# Mutating a minibinder against a RelE/ParE family toxin

An arginine stands out on the target helix that lines this binding site, a positive charge following two glutamates and a hydrophobic patch. The target is a type II toxin-antitoxin system RelE/ParE family toxin from Streptosporangiaceae, and the binder is a 93-residue minibinder. All structures and binding effects here are predicted by computer rather than measured at the bench.

Target sequence: MAFTIILGSKIAEEQVDSLTDSEFAALMEVYETLRLVPENGEKLKREAPDGSAIRMITHRGIEVIYHIVGHAVEVVIIRVNRFPT

Starting binder: QKLTIKELIKKNLKALNKVPNLSAKVVSDYLKILIALIDEVIAAKTQEEKDKVFDKIQKIVEKKVEAGEFDQLKDLIDKGIMVLSKDKYKDDN

Here is the predicted structure of the unmutated complex.
């Protein structure tokens, strides 16, 4: 079954709302990875309060910070940052 | 009344989250359709090109529904909650 994606904070919601259309299209491609194989993201050295690893995917100028709520089949997005170049 | 492309996609993503036990195949197929829609609308230079993109995308969704591949989404599609129609789109340019 596919993972459910949850925006885990008001900050993450605001970051998604602020994306340009092109950046939002990039987020959609990340969403596909997160729904199917969220374990592919790079583990960071921090943990969420539930003890799960904080993970990161970068793609087409955005950085998505999230963690997996394993037995619930959920991905909780903490941040959606942009990479200005 | 009409939505930007980003608002239209976000509305569809919220509807997708409301479907319990959604299969990976259905999610992957629908997300690919949404990605194609936004990418092609962004790339289109005229309203006529954008209209053709929406027409193509609606046909793809209709074929998936007819084939039984989107049964989990059918109720939301039939109720107009998941709508990828040019009638709902506002040109941002």
């Amino acid at each position: 079954m596919a993972f459910t994606i949850i925006l885990g904070s008001k900050i993450a919601e605001e970051q998604v709302d602020s994306l340009t259309d092109s950046e939002f299209a990039a987020l959609m491609e990340v969403y596909e990875t997160l729904r199917l194989v969220p374990e592919n993201g790079e583990k960071l050295k921090r943990e969420a309060p539930d003890g799960s690893a904080i993970r990161m995917i970068t793609h087409r100028g955005i950085e998505v910070i999230y963690h997996i709520v394993g037995h619930a089949v959920e991905v909780v997005i903490i941040r959606v940052n942009r990479f200005p170049t | 009344q009409k939505l930007t492309i980003k608002e239209l996609i976000k509305k569809n993503l919220k509807a997708l989250n409301k479907v319990p036990n959604l299969s990976a195949k259905v999610v992957s197929d629908y997300l690919k359709i949404l990605i194609a829609l936004i990418d092609e609308v962004i790339a289109a230079k005229t309203q006529e090109e954008k209209d053709k993109v929406f027409d193509k995308i609606q046909k793809i969704v209709e074929k998936k529904v007819e084939a039984g591949e989107f049964d989990q989404l059918k109720d939301l599609i039939d109720k107009g909650i998941m709508v990828l129609s040019k009638d709902k789109y506002k040109d941002d340019n």

Each mutant is made from, and compared with, the best design so far.

## Alanine in place of Leu22

Q: The binder's loop residue Leu22 shares a backbone-to-backbone hydrogen bond with target Ala2. What does alanine do here?

A: It is predicted to weaken binding, and no reliable pose emerges. Alanine has the same backbone groups, so leucine's side chain may help hold the loop in shape.

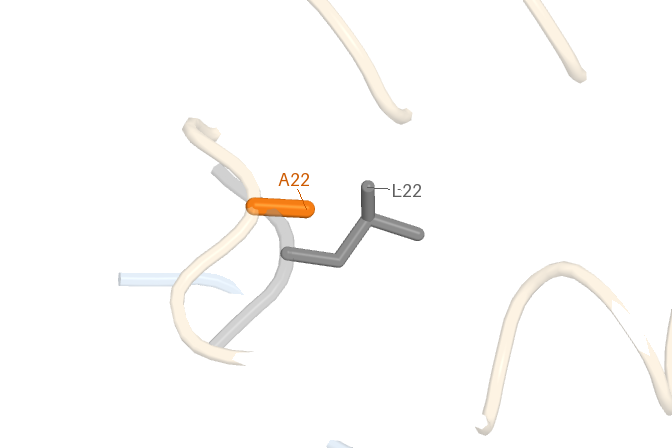
Alanine (orange) in place of Leu22 (gray), with no target residue, blue in other close-ups, near enough to draw. In every panel, a dashed line is a polar contact in that particular model; only those that persist from model to model count as bonds in the text.

## Glutamate in place of Asp92

Q: Binder Asp92, in a loop, lies near the like charge of target Asp21. Does glutamate make a difference?

A: Predicted binding is essentially unchanged. The longer side chain still leaves a negative charge beside Asp21.

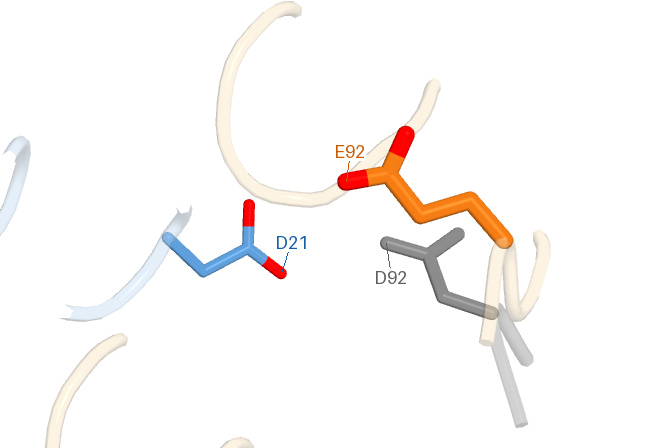
Glutamate in place of Asp92, with target Asp21.

## Valine in place of Leu16

Q: Leu16, on the binder's first helix, grazes target Arg35. How does the shorter valine fare?

A: Binding is predicted to stay about level. Valine also grazes Arg35, while binder Val27 gains packing against target Leu36 and binder Lys32 loses packing against target Glu32, changes that may offset each other.

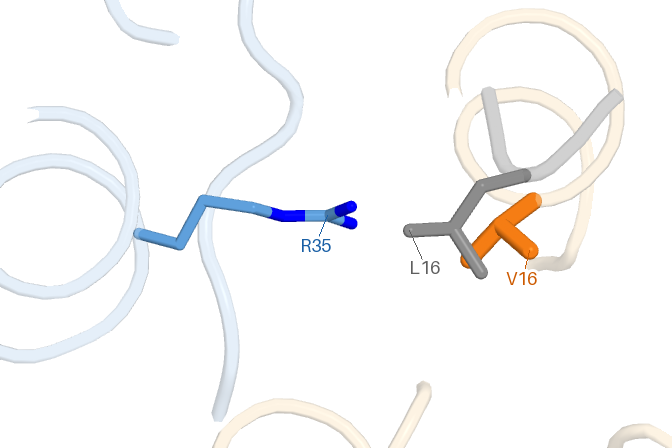
Valine in place of Leu16, with target Arg35.

## Methionine in place of Leu16

Q: What if flexible methionine takes over that leucine's position beside target Arg35?

A: Little change in binding is predicted. The contact remains marginal, probably offering methionine little to gain.

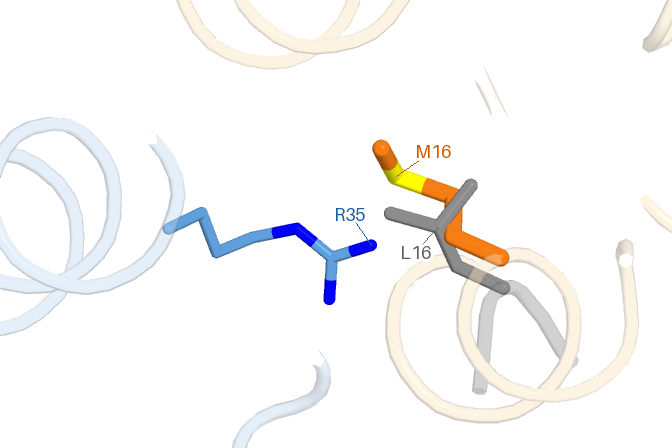
Methionine in place of Leu16, with target Arg35.

## Tyrosine in place of Ser23

Q: The binder's loop residue Ser23 lightly brushes target Ala2. What follows from tyrosine here?

A: The mutation is predicted to impair binding severely. With no dependable pose, contacts cannot explain why, though the ring may be too bulky for this loop.

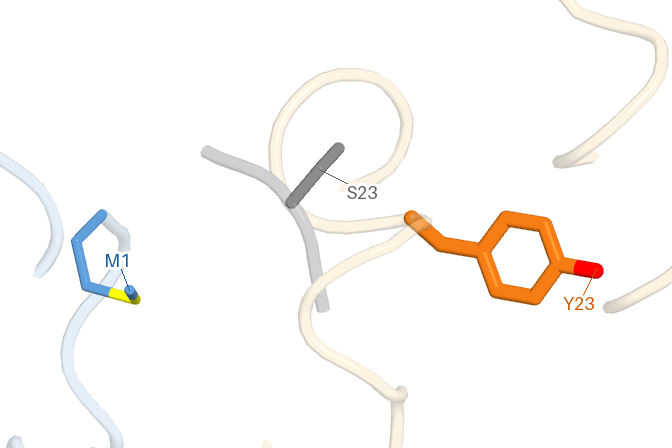
Tyrosine in place of Ser23, with target Met1.

## Leucine in place of Ile38

Q: Ile38, on the binder's second helix, rests against target Phe24 and Ala25. Does leucine's different branching matter?

A: Predicted binding hardly moves. Leucine keeps both contacts, although binder Lys32 stops packing against target Glu32. The patch seems to accept either hydrophobic shape.

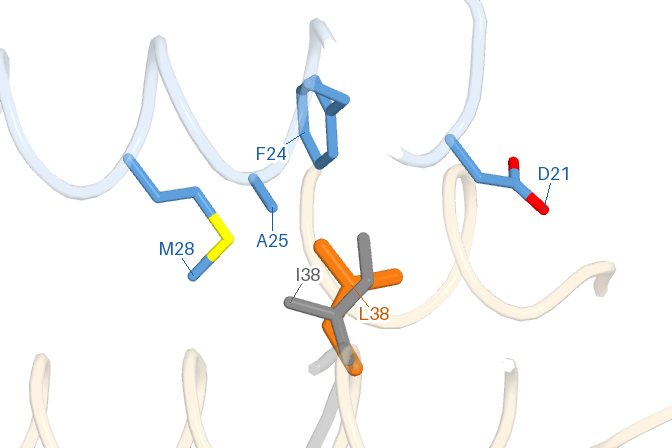
Leucine in place of Ile38, with target Asp21, Phe24, Ala25 and Met28.

## Leucine in place of Ile42

Q: One turn along, binder Ile42 leans on target Asp21. What does the same swap do there?

A: No appreciable effect on binding is predicted. Leucine preserves the packing, and binder Lys32 loses its salt bridge to target Glu32 at no evident cost.

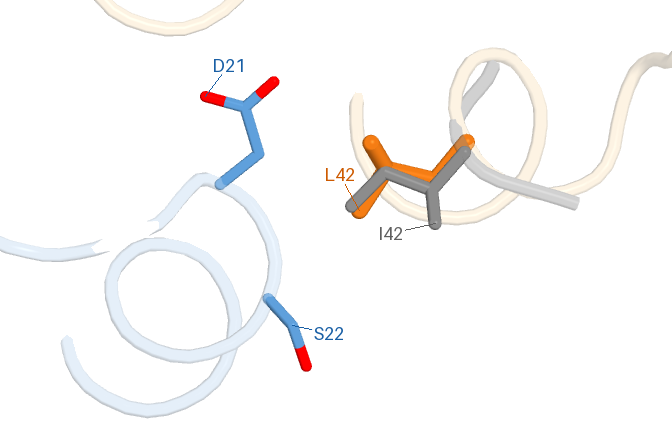
Leucine in place of Ile42, with target Asp21 and Ser22.

## Asparagine in place of Asp39

Q: Asp39, on the binder's second helix, sits close to target Glu29, also negative. What happens with asparagine?

A: It is predicted to strengthen binding greatly, and is the first mutation carried forward. Asn39 only skims target Ala25, Glu29 and Arg60, so the gain probably comes from removing repulsion with a neutral side chain of similar size.

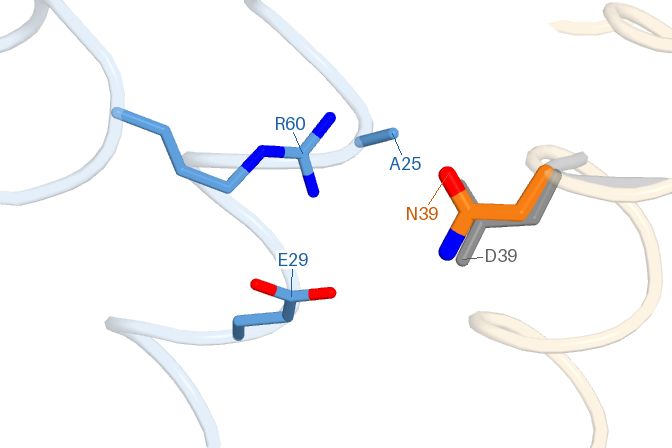
Asparagine in place of Asp39, with target Ala25, Glu29 and Arg60.

## Isoleucine in place of Ala24

Q: Early in the second helix, binder Ala24 makes glancing contact with target Ala2 and Leu36. How does the larger isoleucine compare?

A: Predicted binding is much the same, so alanine stays. Isoleucine packs against target Met1 and Leu36, but extra contact here apparently adds little.

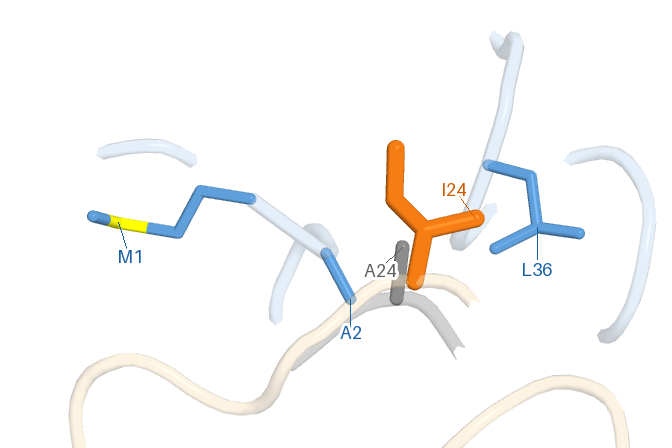
Isoleucine in place of Ala24, with target Met1, Ala2 and Leu36.

## Tryptophan in place of Asn17

Q: Asn17, on the binder's first helix, packs against target Thr4 and hydrogen-bonds to the target's Ile5 backbone and Arg35. What does tryptophan do?

A: This mutation is predicted to weaken binding sharply, leaving no credible pose. The large ring probably cannot fit the small amide's space or reproduce its hydrogen bonds.

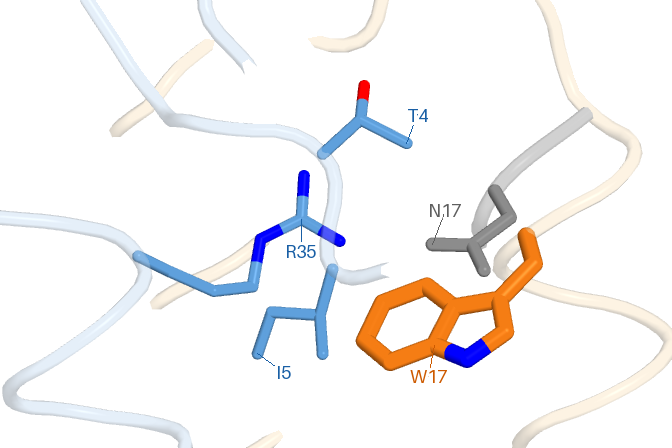
Tryptophan in place of Asn17, with target Thr4, Ile5 and Arg35.

## Glutamine in place of Leu31

Q: Leu31, on the binder's second helix, lies against target Glu32. How does glutamine fare?

A: Glutamine is predicted to improve binding substantially, and it joins Asn39 in the best design so far. It packs against target Glu32 and Arg35 and hydrogen-bonds to Arg35 and the target's Met28 backbone. An amide both donates and accepts hydrogen bonds, which likely suits this polar spot better than leucine does.

Elsewhere, binder Ala24 settles against target Met1 and Ala2, binder Asn17 gives up its bond to Arg35, and binder Leu34 loses its packing against Met28.

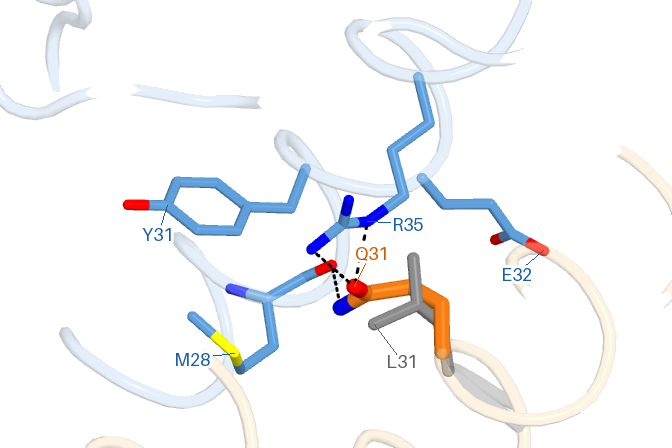
Glutamine in place of Leu31, with target Met28, Tyr31, Glu32 and Arg35.

## Aspartate in place of Asn17

Q: Binder Asn17 still touches target Thr4 and hydrogen-bonds to the target's Ile5 backbone. What does aspartate change?

A: It is predicted to impair binding heavily. Aspartate keeps the Thr4 contact and forms a salt bridge with target Arg35, but the Ile5 bond disappears, as does binder Gln31's bond to the target's Met28 backbone. Aspartate lacks the amide's hydrogen bond donor, and the charge pair apparently cannot compensate.

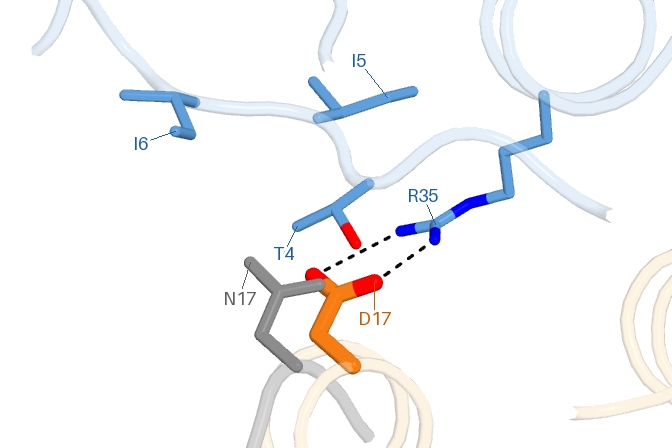
Aspartate in place of Asn17, with target Thr4, Ile5, Ile6 and Arg35.

## Serine in place of Lys63

Q: Lys63, on the binder's third helix, has no lasting target contact. Does serine alter anything?

A: Binding is predicted to hold steady, probably because serine does not engage the target either.

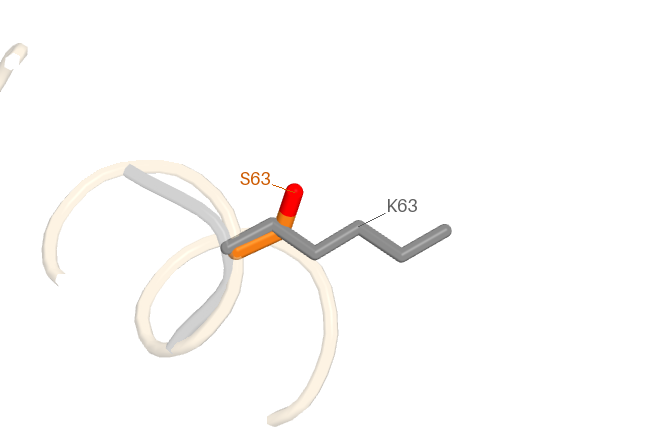
Serine in place of Lys63, with no target residue near enough to draw.

## Valine in place of Leu16, alongside Gln31 and Asn39

Q: Binder Leu16 still grazes target Arg35. How does valine fare in the current design?

A: This time it is predicted to weaken binding greatly. Valine makes no stable target contact, and binder Ala24 loses its packing against target Ala2. These small changes hardly explain the drop, but a mutation's effect evidently can depend on the rest of the sequence.

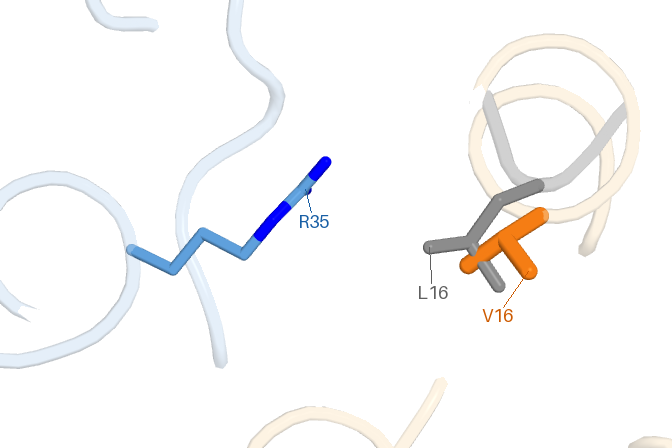
Valine in place of Leu16, beside target Arg35.

## Arginine in place of Lys32

Q: Lys32, on the binder's second helix, packs against target Glu32 and forms a salt bridge with it. What does arginine do?

A: The swap is predicted to impair binding severely. Arginine keeps both interactions, while binder Ile35 loses its packing against Glu32. The broader charged group may crowd its neighbor, though the contacts do not account for so large an effect.

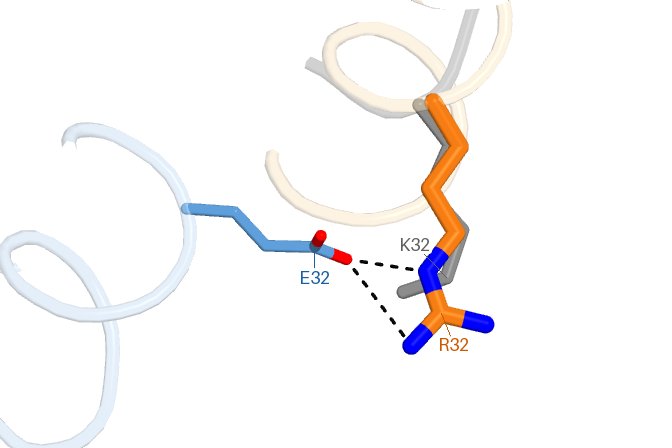
Arginine in place of Lys32, with target Glu32.

## Leucine in place of Lys6

Q: Lys6, on the binder's first helix, hydrogen-bonds to the backbone of target Asp17 and Leu19 and lies against target Asp17 and Phe24. What happens with leucine?

A: Leucine is predicted to weaken binding sharply. It rests against target Asp21 in a shifted pose. Binder Ile9, Lys10 and Leu13 lose their interactions with target Phe24, Asp17 and Tyr31, respectively. Binder Lys14 and Lys18 gain salt bridges to target Asp17 and Glu13, and binder Ser28 gains a hydrogen bond to target Arg35. Lysine's amino group, which leucine lacks, probably anchors the original pose.

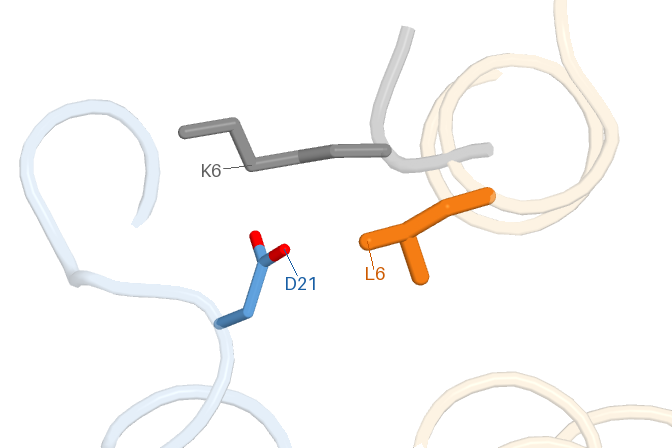
Leucine in place of Lys6, with target Asp21 and the old binder laid onto the new pose.

## What this target wants from a binder

The best design overall has glutamine in place of Leu31 and asparagine in place of Asp39, which together are predicted to strengthen binding greatly over the start.

Final binder: QKLTIKELIKKNLKALNKVPNLSAKVVSDYQKILIALINEVIAAKTQEEKDKVFDKIQKIVEKKVEAGEFDQLKDLIDKGIMVLSKDKYKDDN

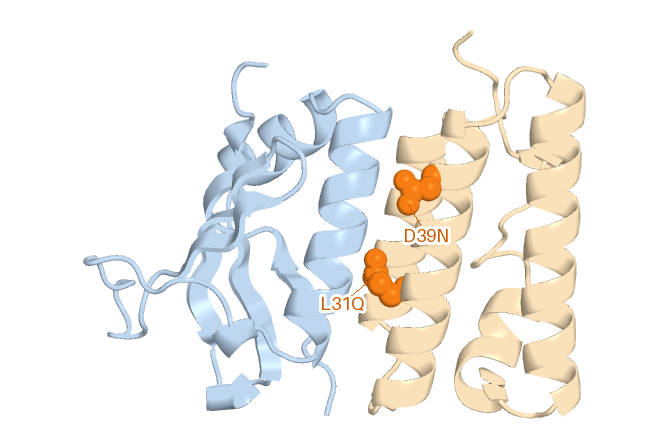
The final complex, with the target pale blue, the binder pale orange, and binder Gln31 and Asn39 as orange spheres.

The predictions favor hydrophobic side chains at binder positions 9, 13, 35 and 38, covering the target's Phe24, Ala25, Met28 and Tyr31. Around this patch they favor neutral amides on the binder: Asn17 for the target's Ile5 backbone, Gln31 for its Met28 backbone and Arg35, and Asn39, which in the final model hydrogen-bonds to target Glu29. Binder lysines complete the interface, with Lys6 holding the target backbone and Lys10 and Lys32 pairing with target Asp17 and Glu32.

On the binder, the predictions disfavor aspartate at 17 or 39, large rings at 17 or 23, alanine at 22 and leucine at 6. Even conservative swaps, arginine at 32 or valine at 16, are predicted to impair the final design's binding greatly.